Engineer: The target is Klebsiella 5-keto-2-deoxygluconokinase, possibly a single domain of it: MRSTPLPARAGGSGGPIELPSSRPLRLEHGNIGSQLIDWPLEHVVKCLVFYHPDDPAALRAEQDALLLEVWQACNKSGHELLLEVILPENGPDKDERHYHTMLEHFYQLGIKPDWWKLPPLSSASWQQITALIEREDPWSRGILILGLDAPSDKLRAGFAEAAAHPMIKGFAVGRTIFGQPSRRWMQGELSDEALIEEVKRNYLTLIGYWREARR

The starting minibinder, 92 residues long, is: DFDDDLDDFFDDFDVIFILDDDDDDDVEFEIKKIQSDPGTTVLEIVFKYGDFRLRIQLERNLSNKGGDTVSAKAIYEFNGLIMTDSKTFDFT

Here is the predicted structure of the unmutated complex.
Amino acid sequence: MRSTPLPARAGGSGGPIELPSSRPLRLEHGNIGSQLIDWPLEHVVKCLVFYHPDDPAALRAEQDALLLEVWQACNKSGHELLLEVILPENGPDKDERHYHTMLEHFYQLGIKPDWWKLPPLSSASWQQITALIEREDPWSRGILILGLDAPSDKLRAGFAEAAAHPMIKGFAVGRTIFGQPSRRWMQGELSDEALIEEVKRNYLTLIGYWREARR
Amino acid sequence: DFDDDLDDFFDDFDVIFILDDDDDDDVEFEIKKIQSDPGTTVLEIVFKYGDFRLRIQLERNLSNKGGDTVSAKAIYEFNGLIMTDSKTFDFT
């Protein structure tokens, strides 16, 4: 039986560029401009930043400078940028209004990602954020809702809050779909067929919640 | 440790779904097993919804000497754009 080739590797192509969990933000593979030379133009550059508007000024300045460098490199090369923004757990007090503040700040710096990836927020926050994006960057592709490790009922509620906002194009969820079944499968505790069925069920459940919210 | 590393993997390896454009299309979903070598299992997940397509490979390599590895690779296609992600985890 002939083996099938694995799909293309992420390195040097549309994968994430940050050193995972870094704060201050750092890039995993060094200089972004040299990395992008080998990236096909259809591949999106993805970056996650842990950011708080009330972070110390030196921390904010360091992260702002690197984010601007990343955006400028993507803009010059012609690659699209997806920017994920998360309020850190080990930082100042969190308020969902901080997401609008941070996006407004990034736009004031001239940072205009093609995609935003943001946590589930209230409909009122989405109205303010989508109005901001429309005003500052009419070329934006929109927003993806990240799921963190939220349980399915919280994701369902978050999809309901987002449903009236057409700039919100979908979701990005890992742990809720893959986490527990993949862990058991990786440890040899779950059969291949059982993994397939659990992952399929988890996918279809979330898509069902998305569809119901839009009815 | 192992549990923390795996949790960090799924914190950084989200599966993207773009669902805005195709509210009437059926979900197309296929999972198949790909075998390449003894001790190696690869599962491929293909999801299609409208013009969005997702392809994920989960690979598990088991070794008698320890140093088992697991990896996930994902490719997303939407509107002529490609996003990718990849993560490898050593399971000991």

What is the site like?

Analyst: The binder's first strand pairs with the target's strand around F171 and V173. Its helix and sheet meet target helices bearing R175, F178, W185, M186 and Y203, while its last strand lies by target V44 and K46. All structures and outcomes here are computed, not measured.

Engineer: The first trial replaces L with F at position 58, in the binder's fourth strand.

Analyst: Predicted affinity is about unchanged, so the starting design remains the incumbent. Leucine rests against target W185 and phenylalanine against F178, apparently an even exchange of nonpolar contacts.

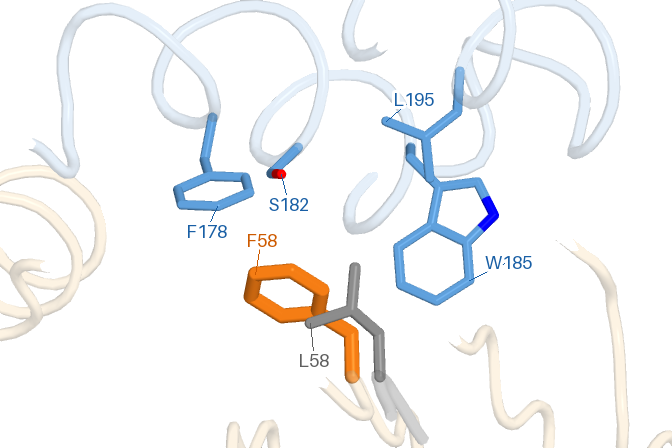
L to F at position 58 near target F178 and W185, with the old side chain gray, the new orange and target residues blue. Only one of the repeated predictions is pictured each time, with dashes for its possible hydrogen bonds; some don't hold up in repeat predictions, and the text doesn't count them.

Engineer: What about D to W at position 26, Y to W at 49 and R to W at 60?

Analyst: Computed binding goes down sharply, and no reliable pose emerges. Originally, loop residue D26 grazes target R211, Y49 hydrogen-bonds to it, and R60 hydrogen-bonds to the backbone of target W185. The bulky tryptophans may disrupt these polar contacts, but none can be singled out.

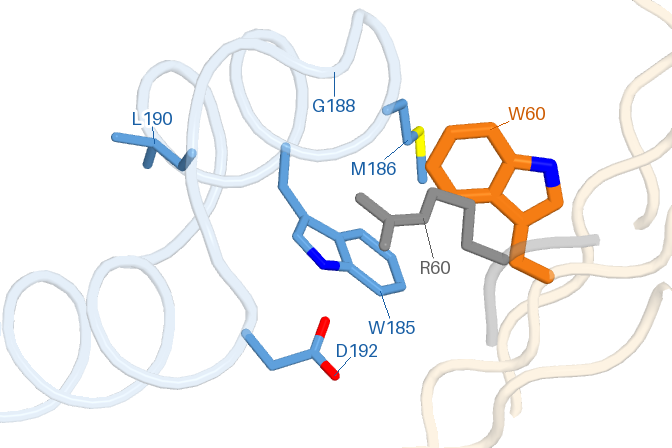
R to W at position 60, near target W185, M186 and D192.

Engineer: And L to S at position 58?

Analyst: That is predicted to bind far worse. Serine still touches target W185, but a small polar group probably fills this hydrophobic spot poorly.

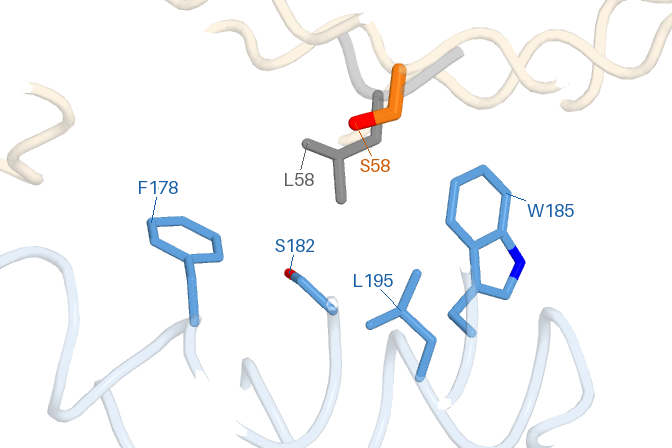
L to S at position 58, near target F178, W185 and L195.

Engineer: V to I at position 70, in the fifth strand?

Analyst: Predicted affinity rises, making this the incumbent. Both residues touch target M186, which binder F2 and F91 now reach too. The extra carbon may complete a nonpolar cluster, outweighing hydrogen bonds lost elsewhere.

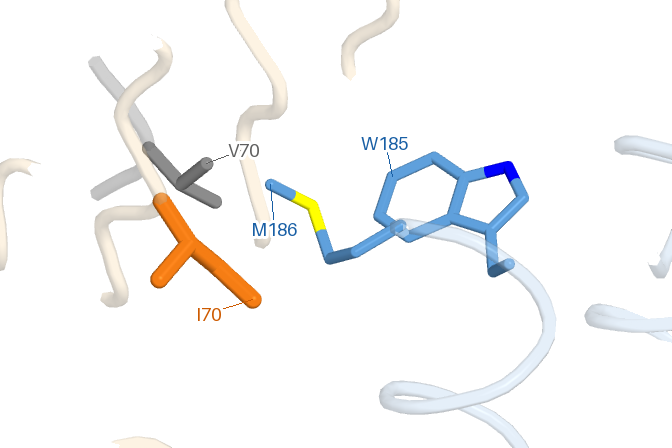
V to I at position 70, beside target W185 and M186.

Engineer: E to Q at position 44, with M to F at 83?

Analyst: The pair is predicted to bind worse. In the third strand, glutamine loses glutamate's hydrogen bond to target S3. In the last strand, phenylalanine keeps target V44 and trades K46 for L82 and W115, while binder T84 loses its backbone pairing with target G14. Either replacement could be responsible.

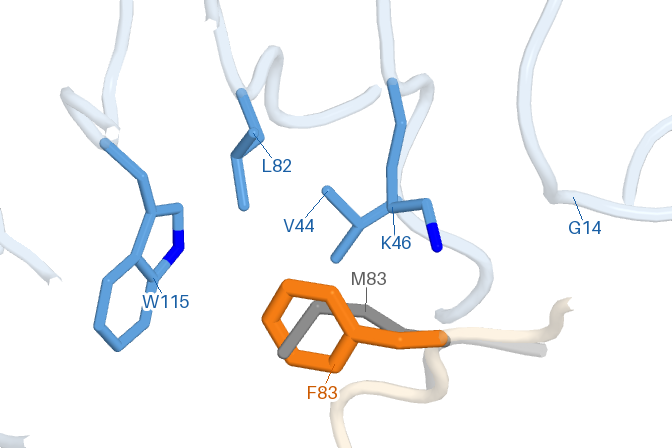
M to F at position 83, among target V44, K46, L82 and W115.

Engineer: I to V at position 56, R to K at 60 and M to L at 83?

Analyst: Computed binding goes down. Valine gains contact with target F178, and leucine keeps methionine's partners. Lysine holds the backbone hydrogen bond to target W185 but lacks arginine's salt bridge with D192, a plausible though unisolated cost.

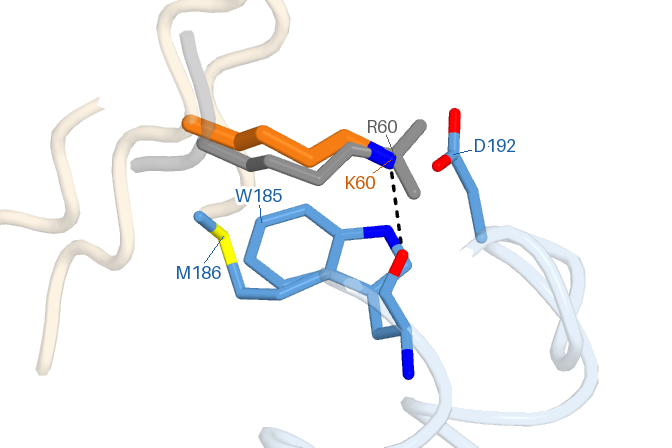
R to K at position 60, near target W185, M186 and D192.

Engineer: I to S at position 31, in the second strand?

Analyst: It is predicted to bind better and becomes the incumbent. Isoleucine touches target I196, V199 and K200, serine only I196, so local contacts don't explain the gain. The binder may settle differently, since its D14, D23 and D25 gain hydrogen bonds.

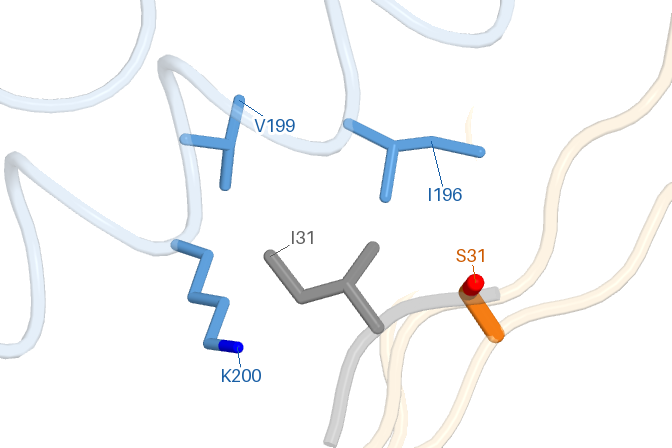
I to S at position 31, near target I196, V199 and K200.

Engineer: D to S at position 11, in the helix, and L to R at 62, in a loop?

Analyst: Predicted affinity holds about level, and the incumbent stays. Serine gives up a salt bridge with target R175 but also a like-charge encounter with D149. Arginine hydrogen-bonds to the backbone of target W185 and M186, where leucine only skims M186. The effects may cancel.

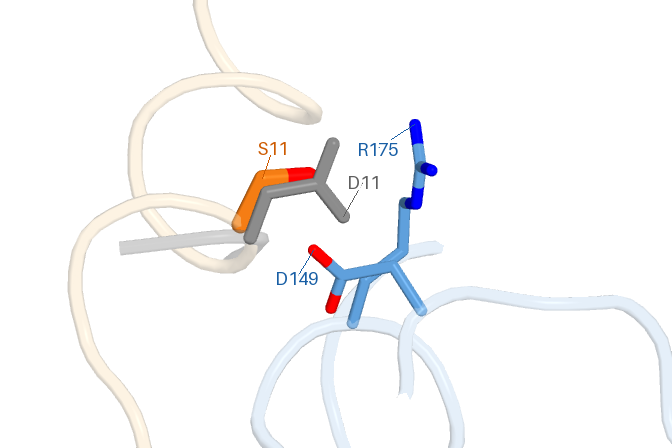
D to S at position 11, near target D149 and R175.

Engineer: L to A at position 19, just past the first strand, with M to F at 83?

Analyst: Computed binding goes up, and both carry forward. Alanine keeps the backbone pairing with target K169 and contact with W210, but loses I207; binder F17 now reaches W210 too. F83 again meets target V44, L82 and W115, a plausible home for a ring. Its earlier appearance in a losing pair leaves the credit uncertain.

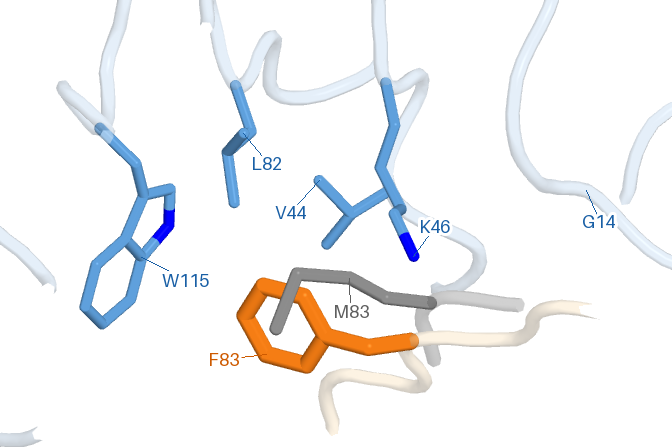
M to F at position 83, with target V44, L82 and W115.

Engineer: D to W at position 23, D to Q at 25 and I to R at 56?

Analyst: Predicted affinity falls steeply. Both loop positions still contact target R211, but position 23 loses its salt bridge there. Arginine replaces isoleucine against target F178, putting charge in a nonpolar patch. Either change could hurt.

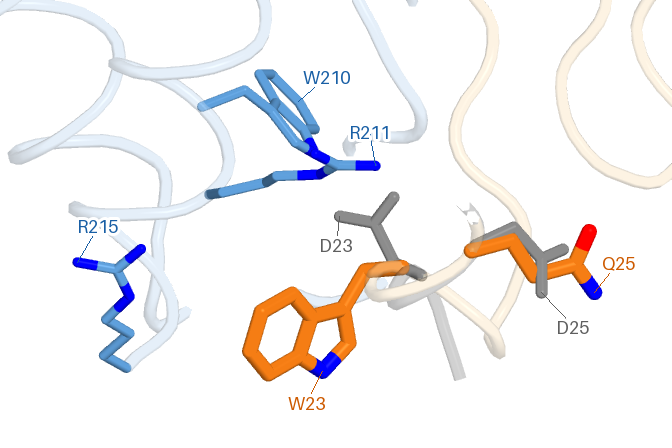
D to W at position 23 and D to Q at 25, near target R211.

Engineer: L to F at position 58, on the present incumbent?

Analyst: Here it is predicted to bind worse. Leucine now touches target F178, W185 and L195. Phenylalanine adds V199, but binder Y49 loses a hydrogen bond to target Y203. With leucine already well seated, extra bulk may only displace neighbors.

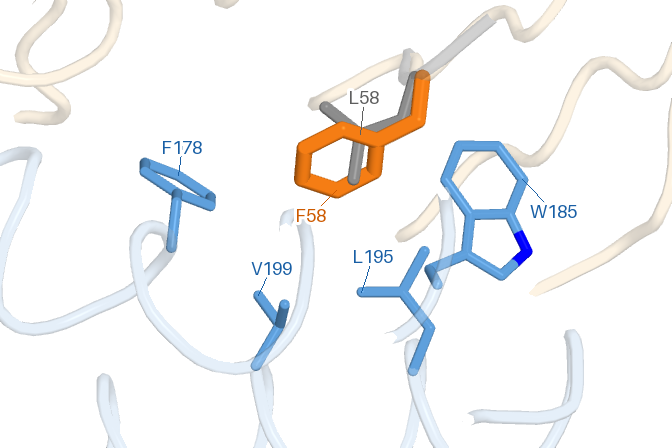
L to F at position 58, among target F178, W185, L195 and V199.

Engineer: I to V at position 16, L to F at 43 and F to Y at 47?

Analyst: Computed binding goes down. In the first strand, valine loses target L144 and A172. In the third, F43 adds target L195 and Y47 hydrogen-bonds to the backbone of V199, but binder L58 leaves target W185. The lost nonpolar contacts may outweigh the additions.

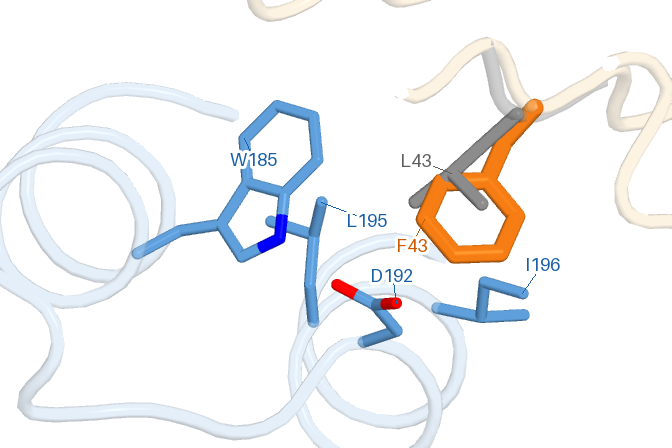
L to F at position 43, near target W185, L195 and I196.

Engineer: D to W at position 3, F to Y at 47 and L to Y at 58?

Analyst: This is predicted to bind much worse. In the helix, tryptophan forfeits a salt bridge with target R183. Y47 loses target K200 and L204, while Y58 hydrogen-bonds to target S182 but leaves W185. The blame cannot be divided.

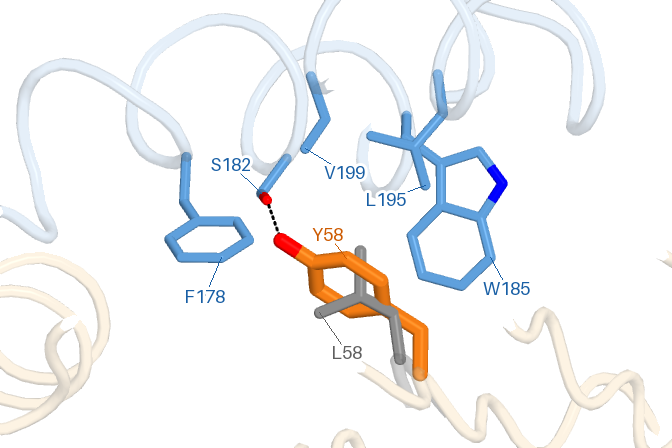
L to Y at position 58, near target F178, S182 and W185.

Engineer: F to W at position 10, R to E at 53 and Q to H at 57?

Analyst: Predicted affinity rises, and all three enter the incumbent. In the helix, W10 keeps target R175, F178, G179 and S182, exchanging a backbone hydrogen bond with R175 for a bond to S182. Its ring NH offers a donor that phenylalanine lacks. Neither fourth-strand replacement touches the target steadily, and position 57 loses target L6. Tryptophan is thus the likeliest contributor, though not isolated.

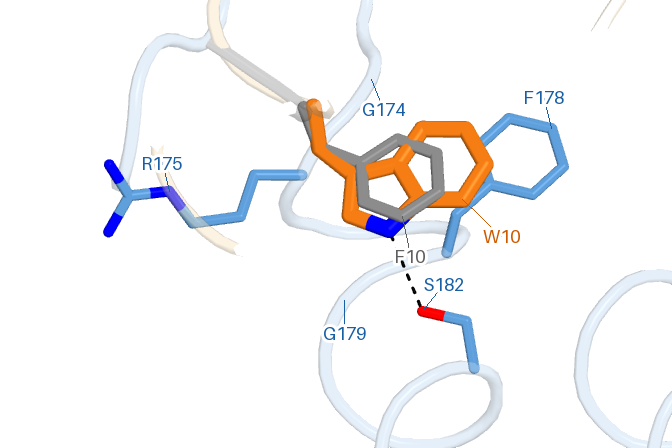
F to W at position 10, against target R175, F178, G179 and S182.

Engineer: V to Y at position 15, A to Y at 19 and E to S at 77?

Analyst: Computed binding goes down. Both tyrosines preserve the backbone pairing, but Y15 loses target Y203, and Y19 gains no partner. Position 77 stays clear of the target. The paired strand may have little room for more rings.

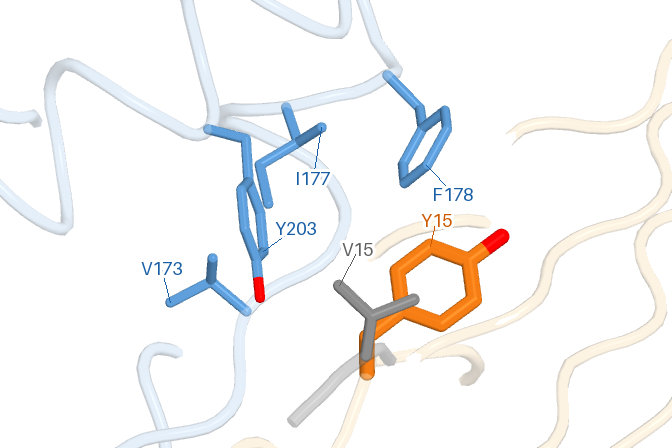
V to Y at position 15, near target V173, F178 and Y203.

Engineer: W to L at position 10, D to E at 14 and F to A at 17?

Analyst: Predicted affinity falls a long way. Leucine loses target R175 and S182, and alanine loses I207 and W210. Glutamate keeps aspartate's salt bridge with target K117 and its unfavorable proximity to E84. Removing the large aromatics is the likelier cause.

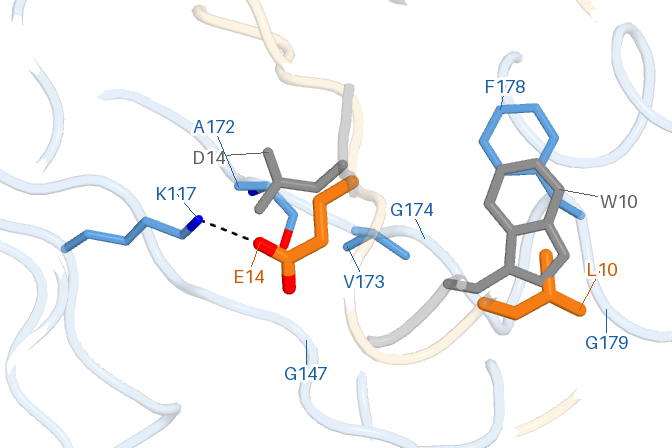
D to E at position 14 and W to L at 10, near target K117, V173 and F178.

Engineer: D to Q at position 7, in the helix?

Analyst: Computed binding is essentially unchanged, so the incumbent stays. Salt bridges with target R175 and R183 give way to a hydrogen bond with R175, suggesting that this charge is dispensable.

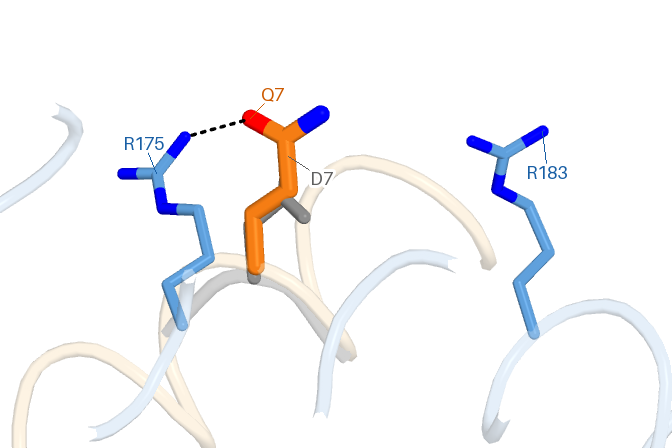
D to Q at position 7, beside target R175 and R183.

Engineer: Which design is best overall?

Analyst: The incumbent carrying W10, A19, S31, E53, H57, I70 and F83, predicted to bind far better than the start: DFDDDLDDFWDDFDVIFIADDDDDDDVEFESKKIQSDPGTTVLEIVFKYGDFELRIHLERNLSNKGGDTISAKAIYEFNGLIFTDSKTFDFT

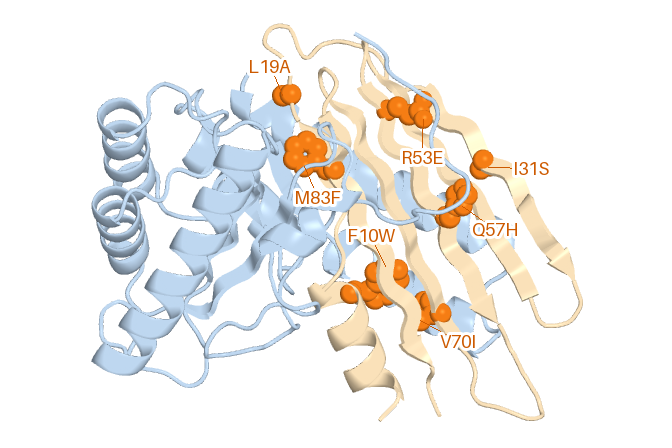
The final complex, target pale blue and binder pale orange, with side chains that differ from the start as orange spheres.

Engineer: What does this target want from a binder?

Analyst: The predictions favor backbone pairing through binder positions 15, 17 and 19, with valine, a large aromatic and a small residue respectively, and isoleucine at 16. They favor tryptophan at 10 against target F178 and S182, leucine at 58 beside W185, isoleucine at 70 on M186, and serine at 31. Phenylalanine at 83 is compatible with the patch around target W115.

Around that core, they favor keeping binder R60 near target D192, and binder D3 and D23 opposite target R183 and R211. They disfavor serine or added bulk at 58 and, on evidence from combined replacements only, charge at 56, tyrosine at 15 or 47, and shrinking the aromatics at 10 and 17.